Side-chain swaps in a minibinder against bacterial orotate phosphoribosyltransferase

The target, a bacterial orotate phosphoribosyltransferase: MRYYQRTELITKLKEVALLEGDFLLRSGKRSKYYLDKYLFEGIPSILRSLAHHMARLVPEDITRLAGVELGGIPVVTALSMETDIPCIFVRKQAKDHGQSKLVEGVYEPGDRVLMIEDVVTTGGQLIEMIGYMKEQMGLSVVGVIAVLDRNEGSRKAFAELGLPFNALFSREDLGF

The starting minibinder, 71 residues long: GKLNSAEDAKRMDKILKAIMKKFGDDDEAVPIDKDDPENAGKSDAQLILDAAIYFARKKGQFDLAKELAKL

Predicted complex (target, then binder):
Amino acid sequence: MRYYQRTELITKLKEVALLEGDFLLRSGKRSKYYLDKYLFEGIPSILRSLAHHMARLVPEDITRLAGVELGGIPVVTALSMETDIPCIFVRKQAKDHGQSKLVEGVYEPGDRVLMIEDVVTTGGQLIEMIGYMKEQMGLSVVGVIAVLDRNEGSRKAFAELGLPFNALFSREDLGF
Amino acid sequence: GKLNSAEDAKRMDKILKAIMKKFGDDDEAVPIDKDDPENAGKSDAQLILDAAIYFARKKGQFDLAKELAKL
Repeated sequence: MRYYQRTELITKLKEVALLEGDFLLRSGKRSKYYLDKYLFEGIPSILRSLAHHMARLVPEDITRLAGVELGGIPVVTALSMETDIPCIFVRKQAKDHGQSKLVEGVYEPGDRVLMIEDVVTTGGQLIEMIGYMKEQMGLSVVGVIAVLDRNEGSRKAFAELGLPFNALFSREDLGF
Repeated sequence: GKLNSAEDAKRMDKILKAIMKKFGDDDEAVPIDKDDPENAGKSDAQLILDAAIYFARKKGQFDLAKELAKL
């Protein structure tokens, strides 16, 4: 299959998913730009190309990939297909799921898990999920790879935990 | 609703943030466009409430959106 090279992939992401307007971010900040991840995750040529480039960042000793609902699930699935590494899916914790497991899929204690995200801002939700996976499930979470890092605190947060973090793109790479 | 004060805007902001935290991803955003002609004359509080209603509907929380519309 053909893959977009990095420069063309940036162009495609901006064409399909970079919205210009007036947006209120969850952080309370205002922005003229918003990258709507669901607009690009549903396009096979783009998703396949993202997985191709992300595969090069996956350490050799990874035994399991983990994607966070919902936006991380298409990405981790595509990466799993590209790398032939099995994946699991991590739910967001909600009050009405107090007895539900946060993780779906097959895993084994001692798995070396790479967390896969589409867009990271602060990393706060992801850090909470990682804590649960380590403390309650016995999983070794060894790093995080994202499609986009908006860098609203994420790099500092992961660095303080000693958790390797990589992203395919920054806001600067995408021009916003 | 008579949402027209800075205090009302702060209350609506807290409501919007809670809804986005419960039902949204960290990176999600809502459109707010003060320059949109359909928003002419709306206060900050009303714009934020409209954003909360929009987001609730987007996430399938129709009963919540209906209750928000009563504010």

The site on the target includes a run of strand and loop from Asp22 to Tyr34, where hydrophobic Phe23, Leu24 and Leu25 precede Arg26, Gly28 and Arg30. It also takes in the more polar Lys37, Tyr38, Lys92, Gln125 and Arg150.

Every structure, gain, loss and tie described here is computed rather than measured. Each variant applies its swaps to the baseline, the best binder so far, and is compared with it.

What does Met20→Asp/Asp27→Tyr do to the starting design? The variant ranks worse. It puts a charge in place of a hydrophobic side chain in helix 1 and removes an acid from the following loop. Neither design docks reliably in the model, so contacts cannot explain the loss.

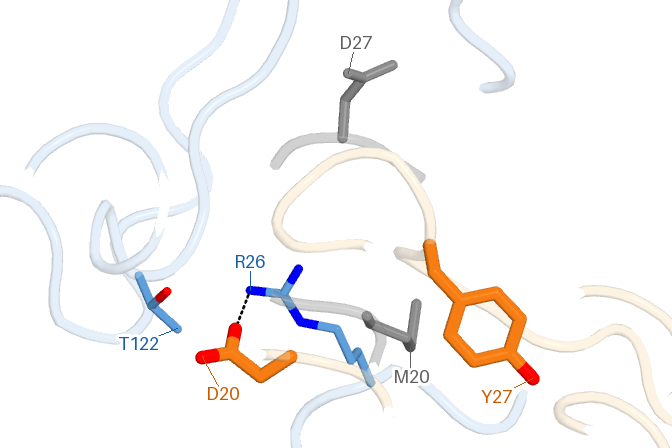
Met20→Asp/Asp27→Tyr near target Arg26 and Thr122, with the old binder overlaid on the new pose, old side chains in gray, new ones in orange and target residues in blue. In every panel, a dashed line is a polar contact in that particular model; only those that persist from model to model count as bonds in the text.

How does Met20→Ile/Ala29→Pro fare? Predicted binding is reduced. Isoleucine suits a helix less well than methionine, and proline restricts the loop, but with placement uncertain before and after, these are only possible reasons.

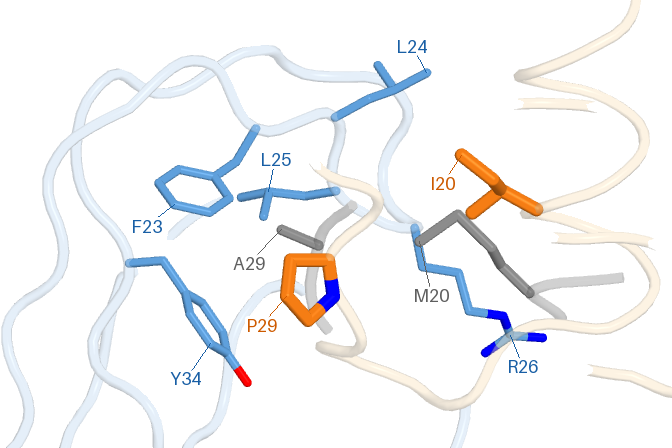
Met20→Ile/Ala29→Pro with target Phe23, Leu24, Leu25, Arg26 and Tyr34.

What follows from Asp25→Gly/Glu28→Lys? This is a predicted loss, and the start remains the baseline. Making the loop less acidic may be unhelpful at a site rich in lysine and arginine, though there is no dependable pose to confirm it.

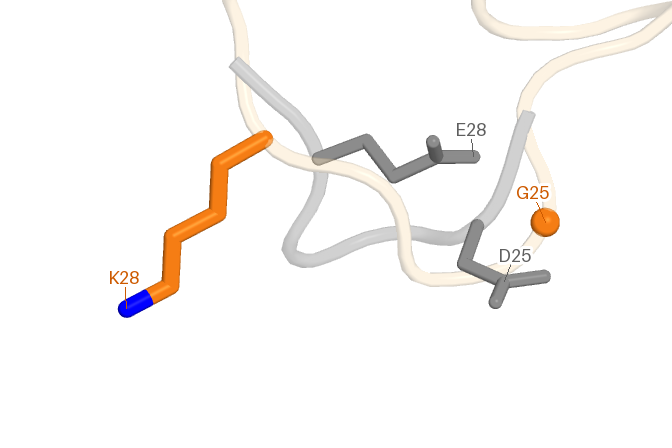
Asp25→Gly/Glu28→Lys, with the old binder overlaid on the new pose and no target residue near enough to draw.

What happens with Lys17→Leu? The modelled interface improves greatly, and this becomes the baseline. The binder now takes a definite position, with Leu17 in helix 1 resting against target Leu24 and Gly28. Leucine probably suits this patch because it can cover nonpolar surface without the cost of burying a charge.

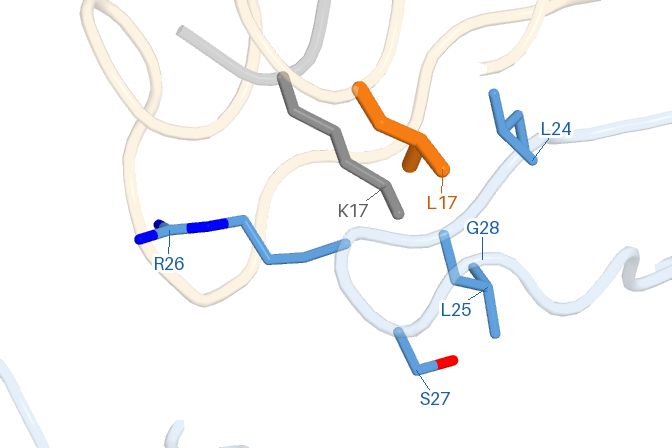
Lys17→Leu beside the target stretch from Leu24 to Gly28.

Where does Met20→Ile/Ala29→Met rank? It falls far below the baseline. Binder Met20 had lain against target Leu24, Leu25 and Arg26, and loop residue Ala29 against target Phe23 and Tyr34, but the variant has no reliable placement. Branching at 20 or extra bulk at 29 could each spoil a close fit.

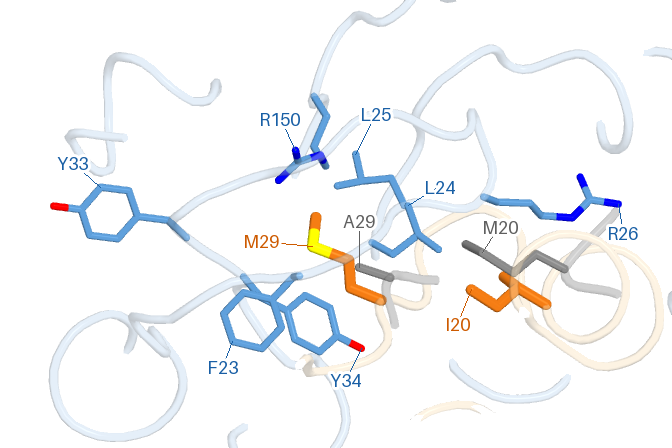
Met20→Ile/Ala29→Met among target residues including Phe23, Leu24, Leu25 and Tyr34.

What is the effect of Gly24→Gln/Ile48→Asp? Predicted binding drops sharply, and the docking becomes uncertain. In the baseline, the backbone of loop residue Gly24 hydrogen-bonds to target Gln125, while Ile48 in helix 2 only grazes target Arg30. The loop may need glycine's flexibility, or an acid at 48 may disturb the binder's own fold.

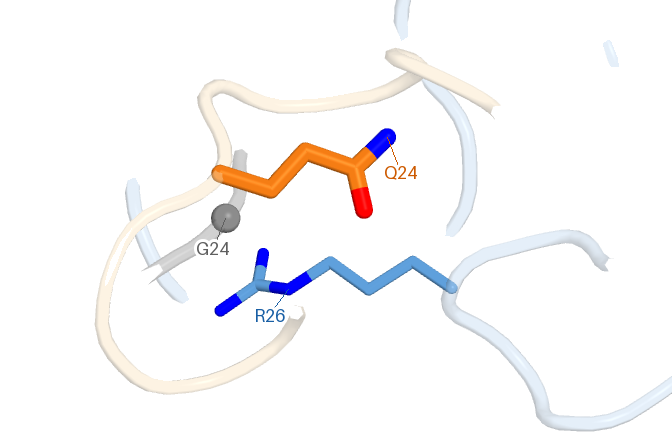
Gly24→Gln next to target Arg26.

How does Lys22→Glu/Gln46→Arg compare? Predicted binding is essentially unchanged, so the baseline stays. Lys22 in helix 1 only brushes target Asp96, and its replacement keeps no lasting contact. Position 46 in helix 2 has none either way. Binder Asp25 gains a backbone hydrogen bond to target Arg26 without evident benefit, and the swapped positions appear peripheral.

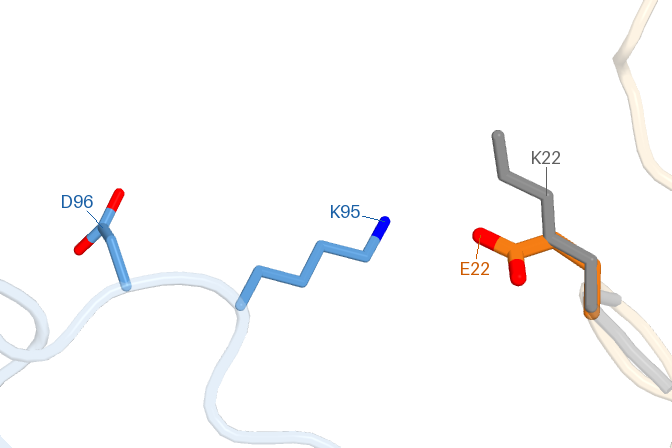
Lys22→Glu with target Lys95 and Asp96.

What comes of Leu16→Met/Lys34→Arg? The result is a large predicted loss, with no trustworthy pose left. Leu16 in helix 1 had pressed against target Leu24, whereas loop residue Lys34 had scarcely reached target Asp22. That makes the leucine's shape the likelier issue, although neither swap is tested alone.

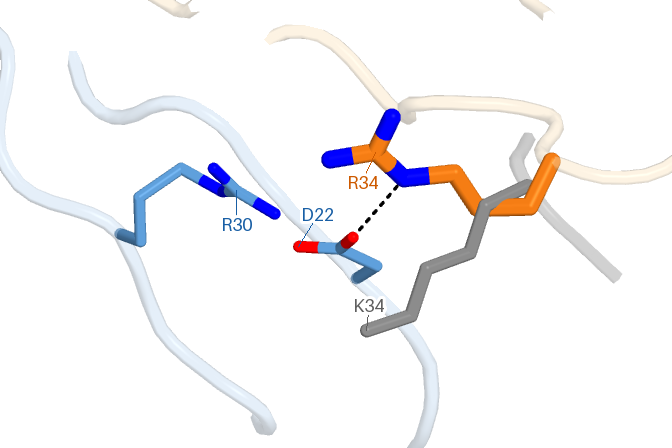
Lys34→Arg with target Asp22 and Arg30.

What does Ile32→Val do? The variant ranks worse. This loop position keeps its backbone pairing and packing with target Asp22, and valine also meets target Phe23, Leu24 and Arg30. Elsewhere the loop gains hydrogen bonds to target Tyr38 and Arg26, but binder Asp26 loses its bonds to target Gln125. The smaller side chain may let the loop settle less favorably, despite the added contacts.

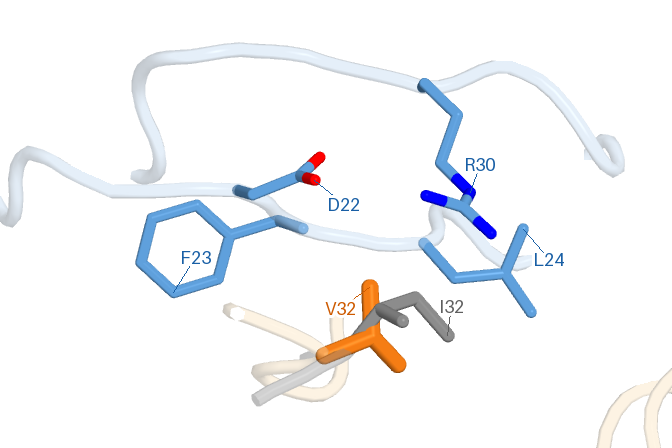
Ile32→Val with target Asp22, Phe23, Leu24 and Arg30.

How does the design respond to Leu17→Ala/Lys21→Tyr? The modelled interface deteriorates severely, and the binder's position is no longer clear. Alanine removes most of the side chain that covered target Leu24 and Gly28, while tyrosine puts a rigid ring where a flexible helix 1 lysine lay along target Arg26. The earlier gain from Leu17 points to its removal as a cause, though tyrosine may contribute.

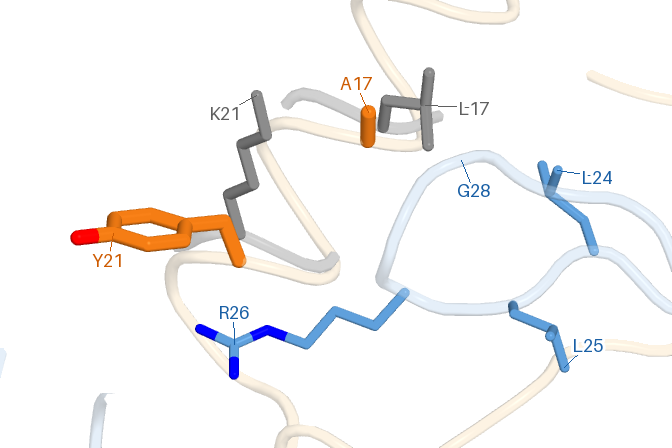
Leu17→Ala/Lys21→Tyr with target Leu24, Leu25, Arg26 and Gly28.

What about Lys21→Arg/Asp25→Glu? Predicted binding is improved, and both swaps join Leu17 in the baseline. Arg21 keeps lysine's packing against target Arg26 and adds hydrogen bonds to it, including to its backbone. In the loop, Asp25 had formed salt bridges with target Lys37 and Lys92. Glu25 keeps the Lys37 bridge, gives up Lys92, and both rests on and hydrogen-bonds to target Tyr38. Binder Asp27 also escapes a close approach to the like-charged target Asp118. Longer reach with the same charge plausibly helps, but the credit cannot be divided between the swaps.

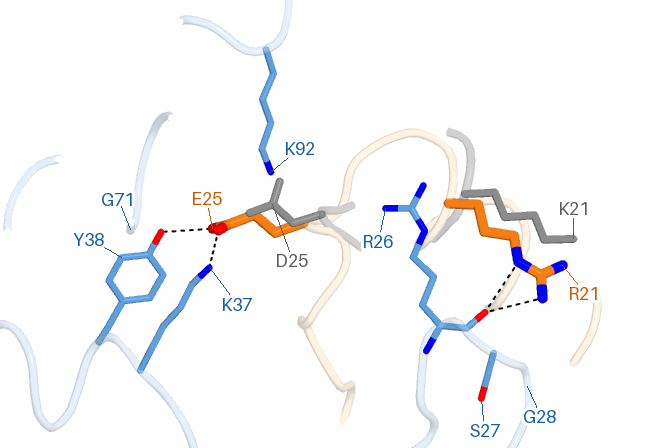
Lys21→Arg/Asp25→Glu among target residues including Arg26, Lys37, Tyr38 and Lys92.

Where does Met20→Ile/Glu28→Arg land? It ranks far worse and lacks a settled pose. Binder Met20 had covered target Leu24 and Leu25, while loop residue Glu28 had only light contact with target Leu24, Arg26 and Tyr34. Isoleucine may fit poorly, or a positive charge may be unwelcome near the target's basic residues.

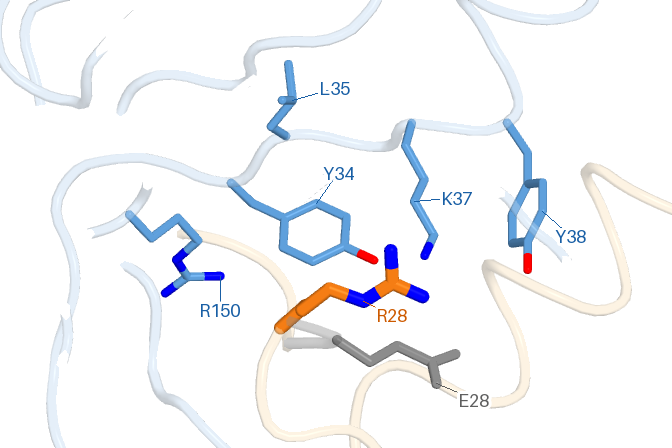
Glu28→Arg with target Tyr34, Leu35, Lys37, Tyr38 and Arg150.

What results from Met20→Leu/Asp26→His? Predicted binding is greatly reduced. Leu20 meets target Arg26 instead of Leu24 and Leu25. In the loop, Asp26 had a salt bridge to target Arg26 and leaned on target Gln125, and histidine merely skims both. Binder Asp27 also loses its backbone hydrogen bond to target Arg150 and again sits near target Asp118. Both the hydrophobic and the electrostatic losses could matter.

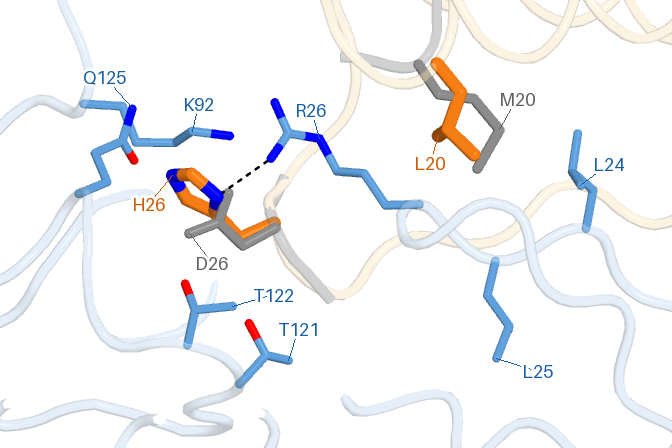
Met20→Leu/Asp26→His among target residues including Leu24, Leu25, Arg26 and Gln125.

How does Glu28→Asp fare? It brings a large predicted loss, and the model can no longer place the binder with confidence. The light contacts of Glu28 do not explain this. Since the charge is retained, side-chain length or an effect on the loop's shape may be responsible.

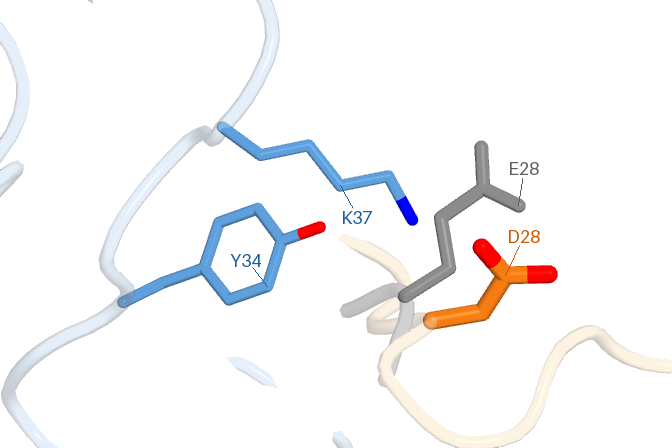
Glu28→Asp with target Tyr34 and Lys37.

What happens with Asp13→Gln/Tyr54→Arg? The variant ranks better and becomes the baseline. Position 13 in helix 1 trades a salt bridge with target Arg30 for packing against target Leu24 and a hydrogen bond to the backbone of target Gly28. Binder Met20 adds contact with target Arg26, while binder Lys34 loses a salt bridge to target Asp22. Position 54 in helix 2 has no persistent target contact before or after, so glutamine is the likelier contributor, though it is not tested alone.

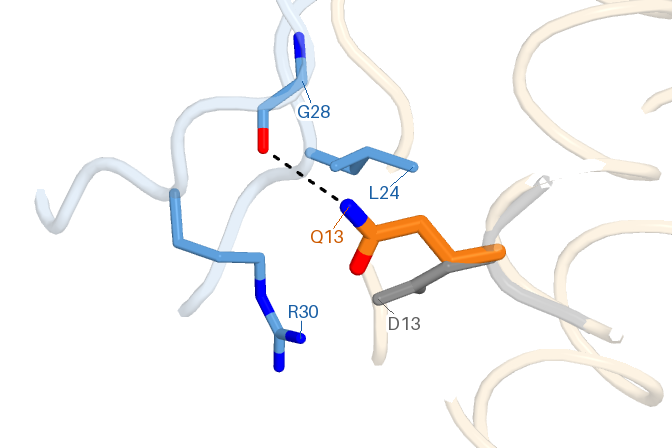
Asp13→Gln with target Leu24, Gly28 and Arg30.

The best design overall carries Asp13→Gln/Lys17→Leu/Lys21→Arg/Asp25→Glu/Tyr54→Arg. It ranks far better than the start, and its interface is predicted with confidence.

Its sequence: GKLNSAEDAKRMQKILLAIMRKFGEDDEAVPIDKDDPENAGKSDAQLILDAAIRFARKKGQFDLAKELAKL

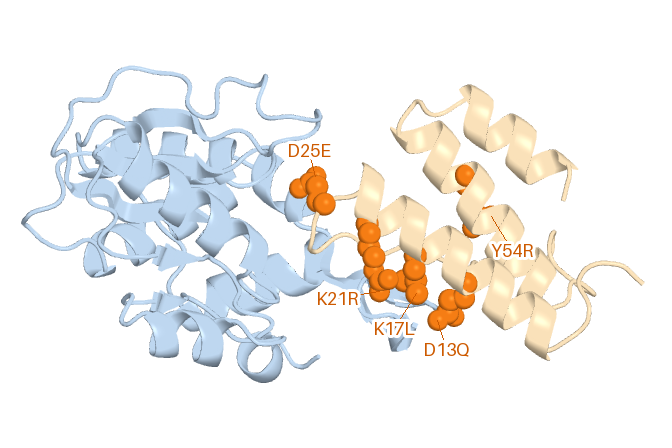
The whole final complex, with the target pale blue, the binder pale orange and side chains that differ from the start as orange spheres.

The predictions favor a binder whose first helix lays Leu16, Leu17 and Met20 around target Leu24, with the methionine also reaching target Leu25 and Arg26. Leucine at 17 has the clearest support, as it brings a large predicted gain by itself. Long polar side chains flank this patch, with binder Gln13 hydrogen-bonding to target Gly28 and binder Arg21 lying along target Arg26.

In the binder's loop, they favor acids facing the target's bases: Glu25 and Asp27 pair with target Lys37, and Asp26 with target Arg26. Further along, small Ala29 fits against target Phe23 and Tyr34, Pro31 rests on the same phenylalanine, and Val30 and Ile32 pair their backbones with target Leu24 and Asp22, respectively.

They argue against lysine at binder position 17 and against shortening Glu28 or Ile32, however conservative that looks. Replacing Leu16, Met20, Gly24 or Ala29, or stripping acids from the loop, also appears unfavorable, although that evidence comes only from paired swaps.